# Substitutions in a minibinder for a lipoyl-binding domain-containing protein

Our target was a lipoyl-binding domain-containing protein from Pirellulaceae.

Target sequence: MPHVPLLLADLDLGDIPVLACSWLADQGSRVVEGDRLLEVVAGEVSVDLAAPASGRLVQRCVGPEEPLAIGQVLAVILTGDELS

Starting binder sequence: MSEIERDFMILLRRILEVYRSVSDRREMISRIARLLREFNEKYNGDIPLVIDARDEPYIRPRVDENGNLVKDELIRLVKQ

Predicted structure:
Amino acid sequence: MPHVPLLLADLDLGDIPVLACSWLADQGSRVVEGDRLLEVVAGEVSVDLAAPASGRLVQRCVGPEEPLAIGQVLAVILTGDELS
Amino acid sequence: MSEIERDFMILLRRILEVYRSVSDRREMISRIARLLREFNEKYNGDIPLVIDARDEPYIRPRVDENGNLVKDELIRLVKQ
């Protein structure tokens, strides 16, 4: 079963802490690659992170104001026809 | 034109100048963030630079509740 994680990539914002802010999609919903899933913030910068694949957003792994690390799993998308 | 509206237009011009002229992405973002911080401190605002993973960054104006009216939706930064 192909699970595709959304990982926090290096946003190239220096050493400013990155915090989760708000989810832009509901858990369990169908998403398309490129849909905005999670807003993260670092100081005066906000970044909308996009779905890395089309499928069902089966897990939202972080909550609001949670400090995040590069490489952290933020969401899991279940891809392919295995979704029902 | 109100003081905040004039300062916002100046802010946008400066942001675009940085966006178009500074090639190092980290430096470009840092300079834009500083311009926004100065504006936000002066007007008690919280206007961010918004980076979309798939599109050009944008500014979403606000401030208000008797501080100023800014009704523009998003203002996408473009290279040209």

Every structure and outcome here was predicted, and no affinity was measured.

## Glutamate in place of Arg37, glycine in place of Asn40

We began in the binder's second helix, where Arg37 rested against target Glu44 and Asn40 just brushed it. With glutamate and glycine in their places, computed binding went down sharply, and no reliable pose emerged. Glutamate may have repelled Glu44, or glycine may have loosened the helix; this mutant could not separate the two.

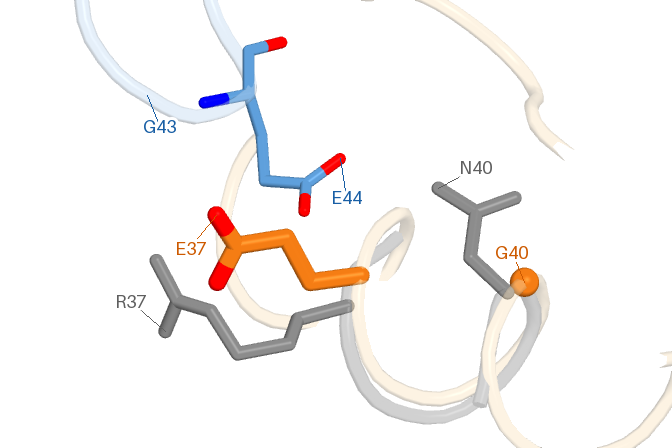
Glutamate and glycine (orange) in place of binder Arg37 and Asn40 (gray), overlaid on the earlier pose, with target Gly43 and Glu44 (blue). Only one of the repeated predictions is pictured each time, with dashes for its possible hydrogen bonds; the description keeps to bonds found in a majority of the models.

## Isoleucine in place of Ala33

On the same helix, isoleucine replaced Ala33, which grazed target Glu44 and Val45. This substitution was predicted to weaken binding. The binder's placement became uncertain, perhaps because a branched side chain needed more room than alanine's methyl group.

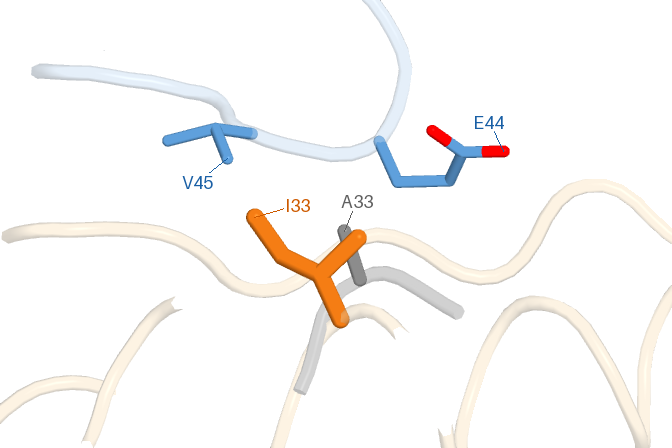
Isoleucine in place of binder Ala33, with target Glu44 and Val45.

## Valine in place of Leu49

Leu49, in the binder's first strand, made backbone hydrogen bonds with target Glu44 and Ser46. What did valine do there? Computed binding fell steeply, leaving no trustworthy pose. Valine generally suits strands and offers the same backbone groups, so leucine's reach or shape probably mattered.

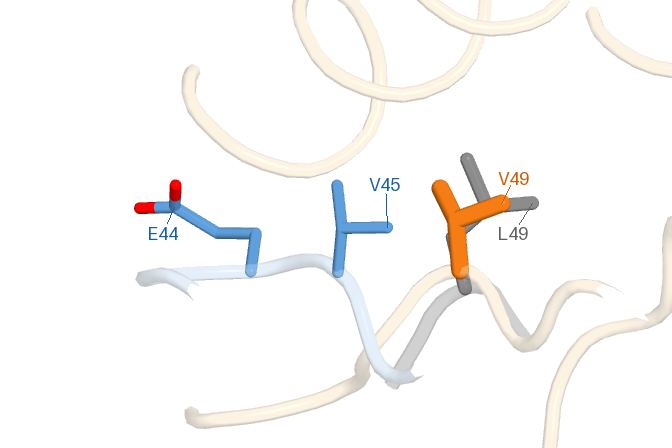
Valine in place of binder Leu49, with target Glu44 and Val45.

## Glutamine in place of Leu49

Next came glutamine in place of that same leucine, the backbone partner of target Glu44 and Ser46. It was predicted to weaken binding greatly, and the complex was again uncertain. Glutamine has length but is polar, while valine is nonpolar but short, suggesting that this position needed both reach and hydrophobicity.

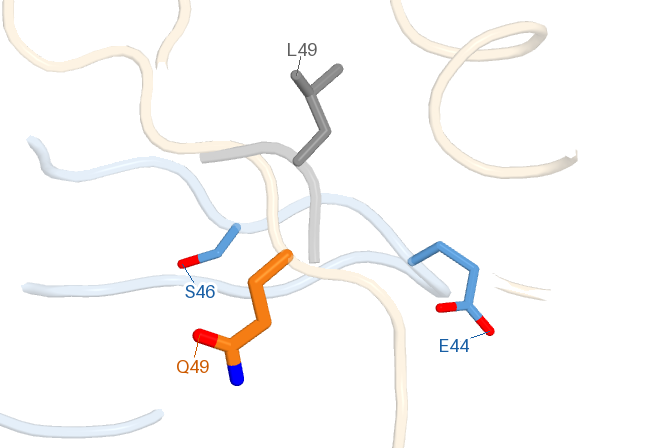
Glutamine in place of binder Leu49, overlaid on the earlier pose, with target Glu44 and Ser46.

## Histidine in place of Ile51

Further along the strand, Ile51 lay against target Val45 and Val47 and paired its backbone with target Ser46 and Asp48. Histidine here sent computed binding far down. No dependable pose remained; a polar ring was plausibly a poor partner for those greasy valines.

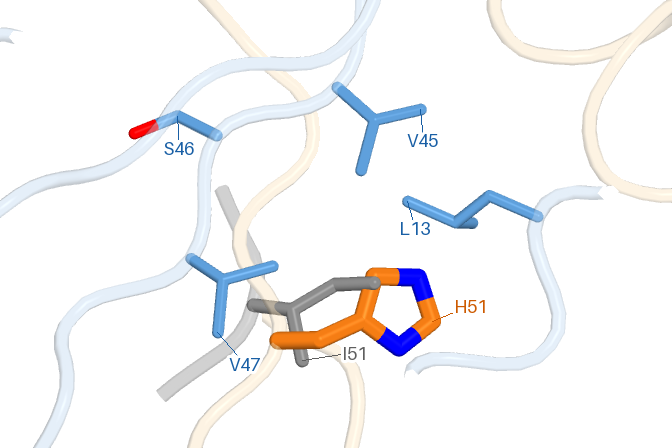
Histidine in place of binder Ile51, with target Leu13, Val45, Ser46 and Val47.

## Tyrosine in place of Asp55

This mutant put tyrosine in the binder's second strand, replacing Asp55, which had no lasting contact with the target. Computed binding dropped heavily, and the binder could not be placed reliably. The contacts did not explain this loss.

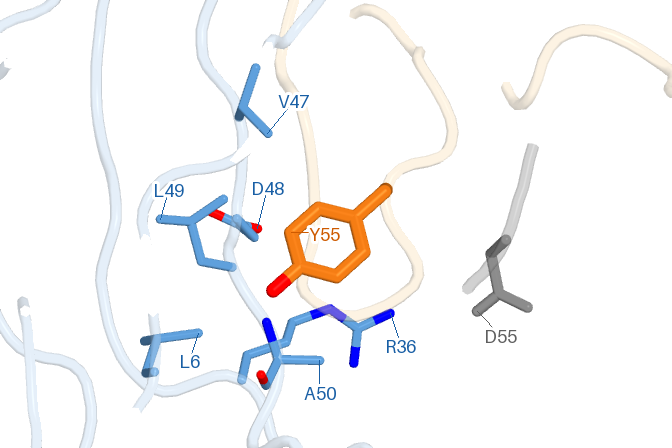
Tyrosine in place of binder Asp55, overlaid on the earlier pose, with target residues including Arg36, Asp48 and Ala50.

## Phenylalanine in place of Ala53

Ala53 sat in a binder loop, lightly touching target Asp48 and Ala50. Phenylalanine in its place was predicted to weaken binding severely. There was no credible pose to inspect, but the ring may have been too large for the gap.

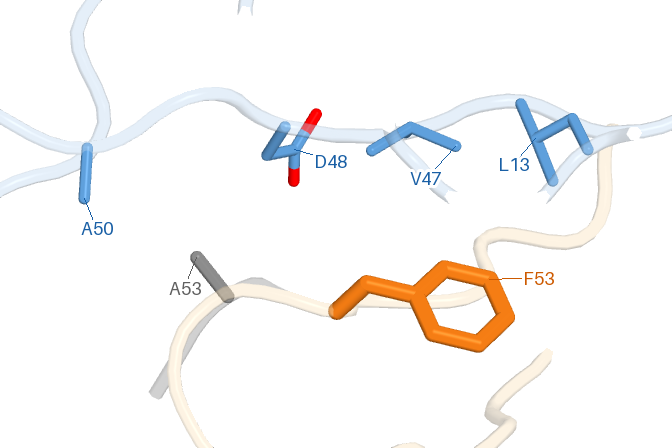
Phenylalanine in place of binder Ala53, with target Leu13, Val47, Asp48 and Ala50.

## Leucine in place of Ala33

We returned to binder Ala33, at the edge of target Glu44 and Val45, this time with leucine. Computed binding went down, with no clear docking arrangement. Leucine suits helices better than isoleucine does, so their shared outcome pointed toward a shortage of space.

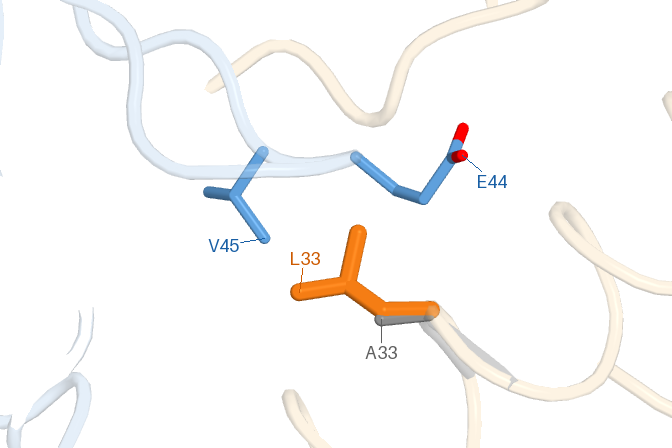
Leucine in place of binder Ala33, overlaid on the earlier pose, with target Glu44 and Val45.

## Phenylalanine in place of Arg37

Binder Arg37, which leaned on target Glu44, now changed alone, to phenylalanine. The result was a large fall in computed binding and an unsettled pose. Like the earlier glutamate, phenylalanine removed a positive charge beside an acidic residue, a likely cost in both mutants.

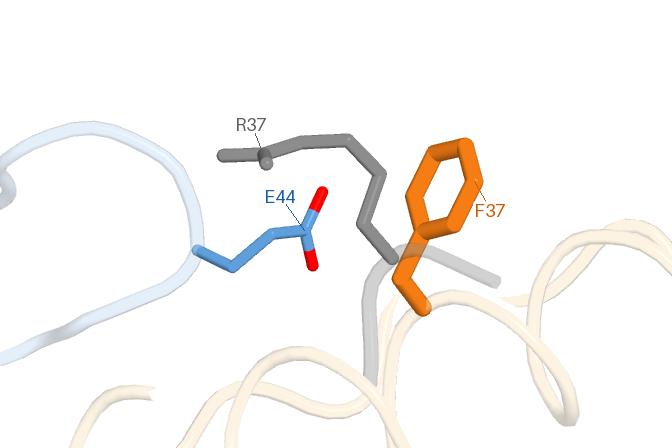
Phenylalanine in place of binder Arg37, with target Glu44.

## Lysine in place of Arg54

In the binder loop, lysine replaced Arg54, which lay against target Gly34. The substitution was predicted to strengthen binding, and this mutant displaced the starting sequence as the best design so far. Lysine kept the Gly34 contact and added a salt bridge to target Asp35. Since the charge was unchanged, the shorter side chain probably positioned it better.

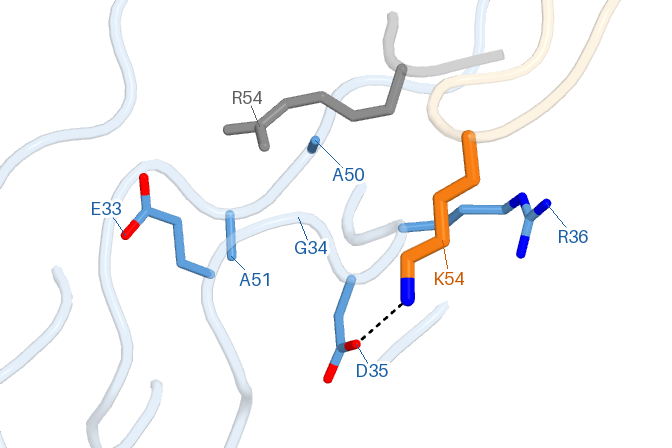
Lysine in place of binder Arg54, with target residues including Gly34, Asp35 and Arg36.

## Proline in place of Leu36

With Lys54 carried forward, proline replaced Leu36, a residue of the binder's second helix that pressed on target Glu44. Computed binding plunged, and no convincing complex formed. Proline lacks the backbone hydrogen that helices depend on, so it likely distorted this one.

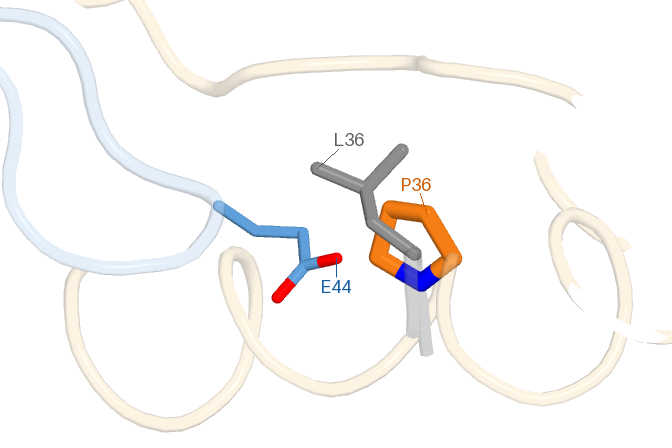
Proline in place of binder Leu36, overlaid on the earlier pose, with target Glu44.

## Asparagine in place of Arg26, tryptophan in place of Pro48

Arg26, in the binder's second helix, lay against target Asp12, while Pro48, in its first strand, skimmed target Glu44. Asparagine and tryptophan in their places were predicted to weaken binding greatly. The pose was unresolved, and either the lost positive charge or the added bulk could have been responsible.

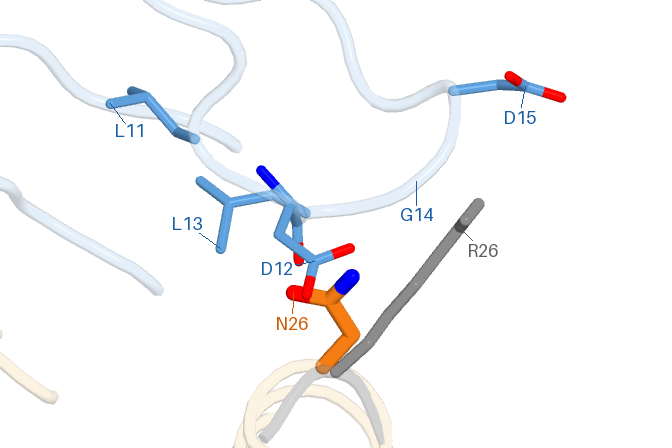
Asparagine in place of binder Arg26, overlaid on the earlier pose, with target Leu11 through Asp15.

## Leucine in place of Arg25, glutamate in place of Arg26

Binder Arg25 hydrogen-bonded to the backbone of target Leu11, and its neighbor Arg26 touched target Asp12. When they became leucine and glutamate, computed binding went far down, without a reliable pose. Together these substitutions turned a positive patch negative opposite an acidic target loop, which plausibly caused repulsion.

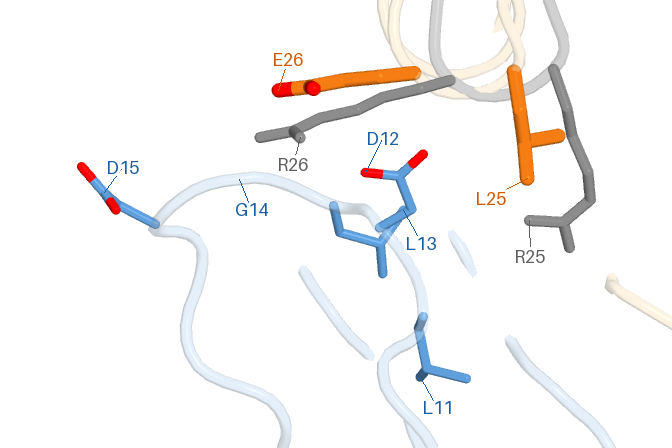
Leucine and glutamate in place of binder Arg25 and Arg26, with target Leu11 through Asp15.

## Methionine in place of Pro48

Here methionine alone replaced binder Pro48, with its faint touch on target Glu44. Computed binding went up, and Met48 joined Lys54 in the best design so far.

Methionine lay across target Glu44, Val45 and Ser46, and binder Leu49 now met target Val45. Meanwhile, binder Val50 lost contact with target Ser46, and binder Asp52 lost both its salt bridge to target Arg36 and its unfavorable closeness to target Asp48. A flexible side chain probably covered this surface better than proline did, and removing proline may also have relaxed the strand.

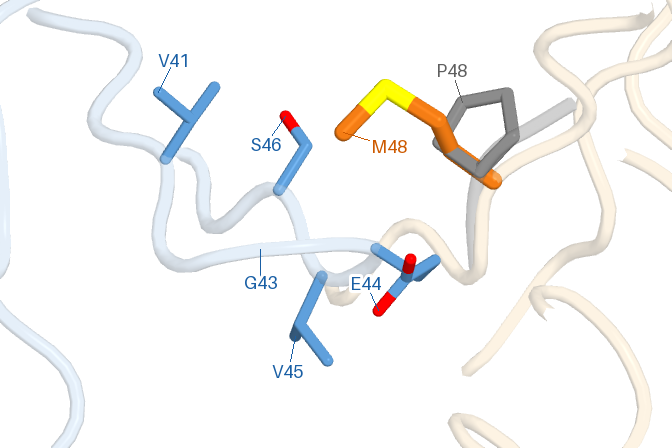
Methionine in place of binder Pro48, with target Val41 and Gly43 through Ser46.

## Alanine in place of Leu11

The binder's own Leu11, in its first helix, had no persistent contact with the target. Alanine there was predicted to weaken binding sharply. It made no steady contact either, although binder Ile51 regained its packing against target Val45. The contacts left the loss unexplained; the smaller side chain may have undermined the binder's fold.

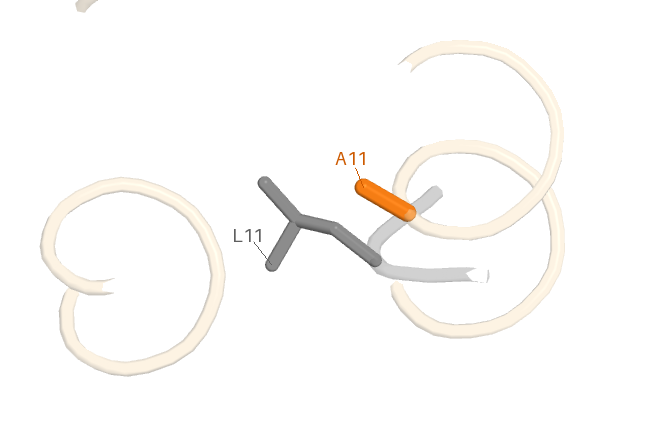
Alanine in place of binder Leu11, with no target residue near enough to draw.

## Valine in place of Leu36, asparagine in place of Asp52

Binder Leu36 rested on target Glu44, and binder Asp52 by now only grazed target Asp48. With valine and asparagine in their places, computed binding fell a long way, and the placement became doubtful. Valine's poor fit to helices offered one explanation, but neither substitution was tried alone.

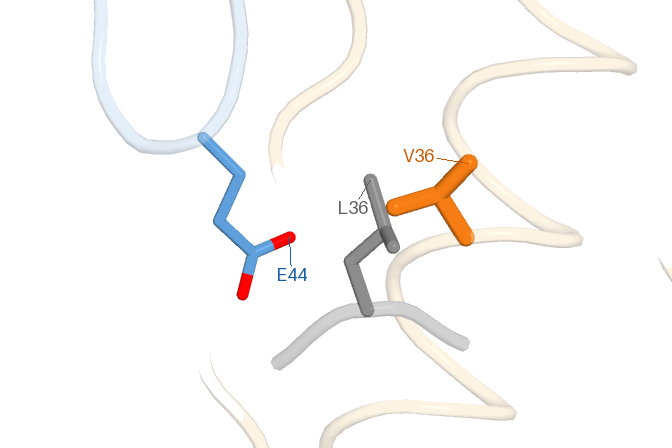
Valine in place of binder Leu36, with target Glu44.

## Phenylalanine in place of both Tyr19 and Pro57

Phenylalanines replaced Tyr19 in the binder's first helix and Pro57 in its second strand, neither of which consistently touched the target. Computed binding rose greatly, and both were kept in the best design so far.

Neither new ring made a steady target contact. Binder Ile51 regained its packing against target Val45, but that had also happened with alanine in place of Leu11, so it hardly explained the gain. The pair may have improved the binder's internal packing, with their individual shares unknown.

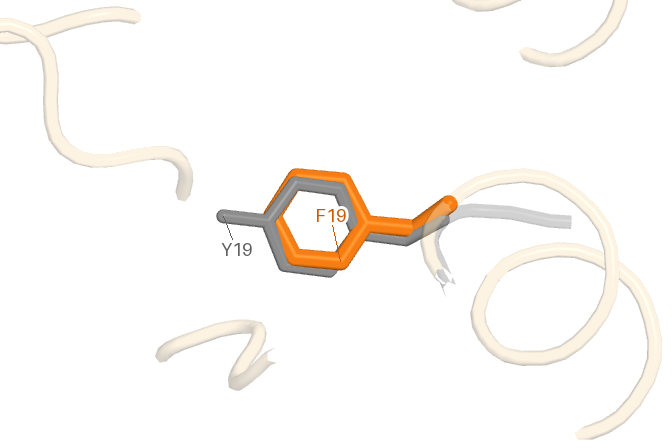
Phenylalanine in place of binder Tyr19, with no target residue near enough to draw.

## Histidine in place of Arg37, tryptophan in place of Ile51

Binder Arg37 now both lay against target Glu44 and formed a salt bridge with it, while binder Ile51 covered target Val45 and Val47. Histidine and tryptophan in their places were predicted to weaken binding.

Histidine still touched Glu44, with a hydrogen bond instead of the salt bridge. Tryptophan kept the backbone pairing and the Val47 contact but lost Val45. Binder Arg25 also lost a salt bridge to target Asp12, and binder Ala53 its contact with target Arg36. Weaker charge pairing and a poorer fit could both have contributed.

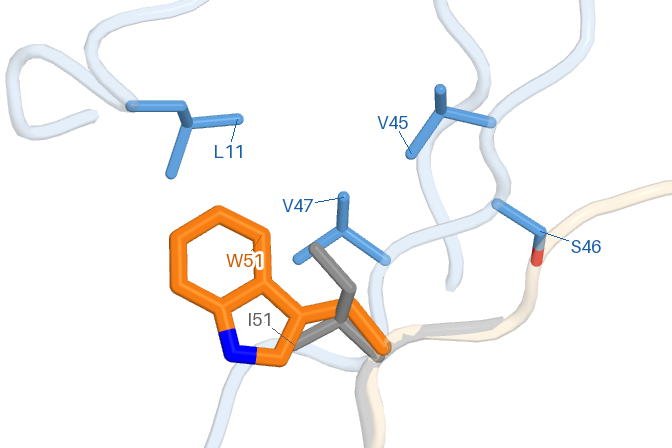
Tryptophan in place of binder Ile51, with target Leu11, Val45, Ser46 and Val47.

## The overall best design and what the predictions favored

The best design carried phenylalanine in place of Tyr19 and Pro57, methionine in place of Pro48, and lysine in place of Arg54. Its computed binding was far above that of the start, and its interface was confidently predicted.

Final binder sequence: MSEIERDFMILLRRILEVFRSVSDRREMISRIARLLREFNEKYNGDIMLVIDAKDEFYIRPRVDENGNLVKDELIRLVKQ

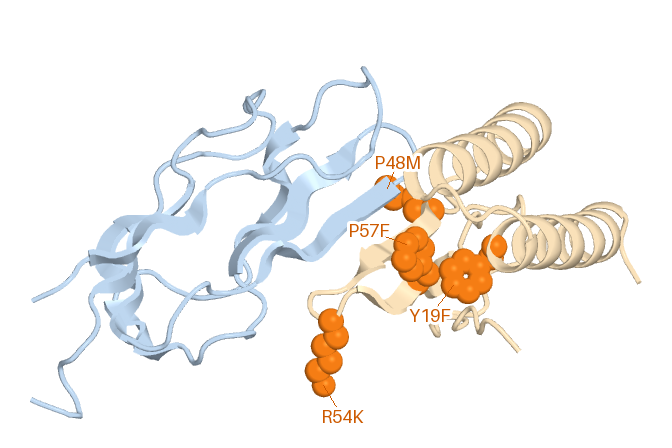
The whole final complex, with the target pale blue, the binder pale orange and side chains that differ from the start as orange spheres.

So what did this target want? The predictions favored a binder strand whose Leu49 and Ile51 paired with the backbone of target Glu44, Ser46 and Asp48. Along it they favored nonpolar side chains: flexible Met48 reaching target Val41, Leu49 against target Val45, and Ile51 across target Val45 and Val47.

On the binder's second helix, they favored positive charges facing acidic loops, with Arg25 and Arg26 at target Asp12, Arg26 also at target Asp10, and Arg37 at target Glu44. Binder Ile29 and Leu36 added packing against target Leu13 and Glu44, respectively. Lysine was preferred at binder position 54, although its salt bridge was not among the final contacts. Away from the interface, the predictions favored keeping binder Leu11 and adding the phenylalanine pair.

They argued against enlarging binder Ala33 or Ala53, the latter finally nestled against target Arg36 and Ala50. They also disfavored tyrosine in place of binder Asp55, proline within the second helix, polar side chains at binder positions 49 and 51, a shorter one at 49, and mutants that stripped positive charge from the helix facing the target.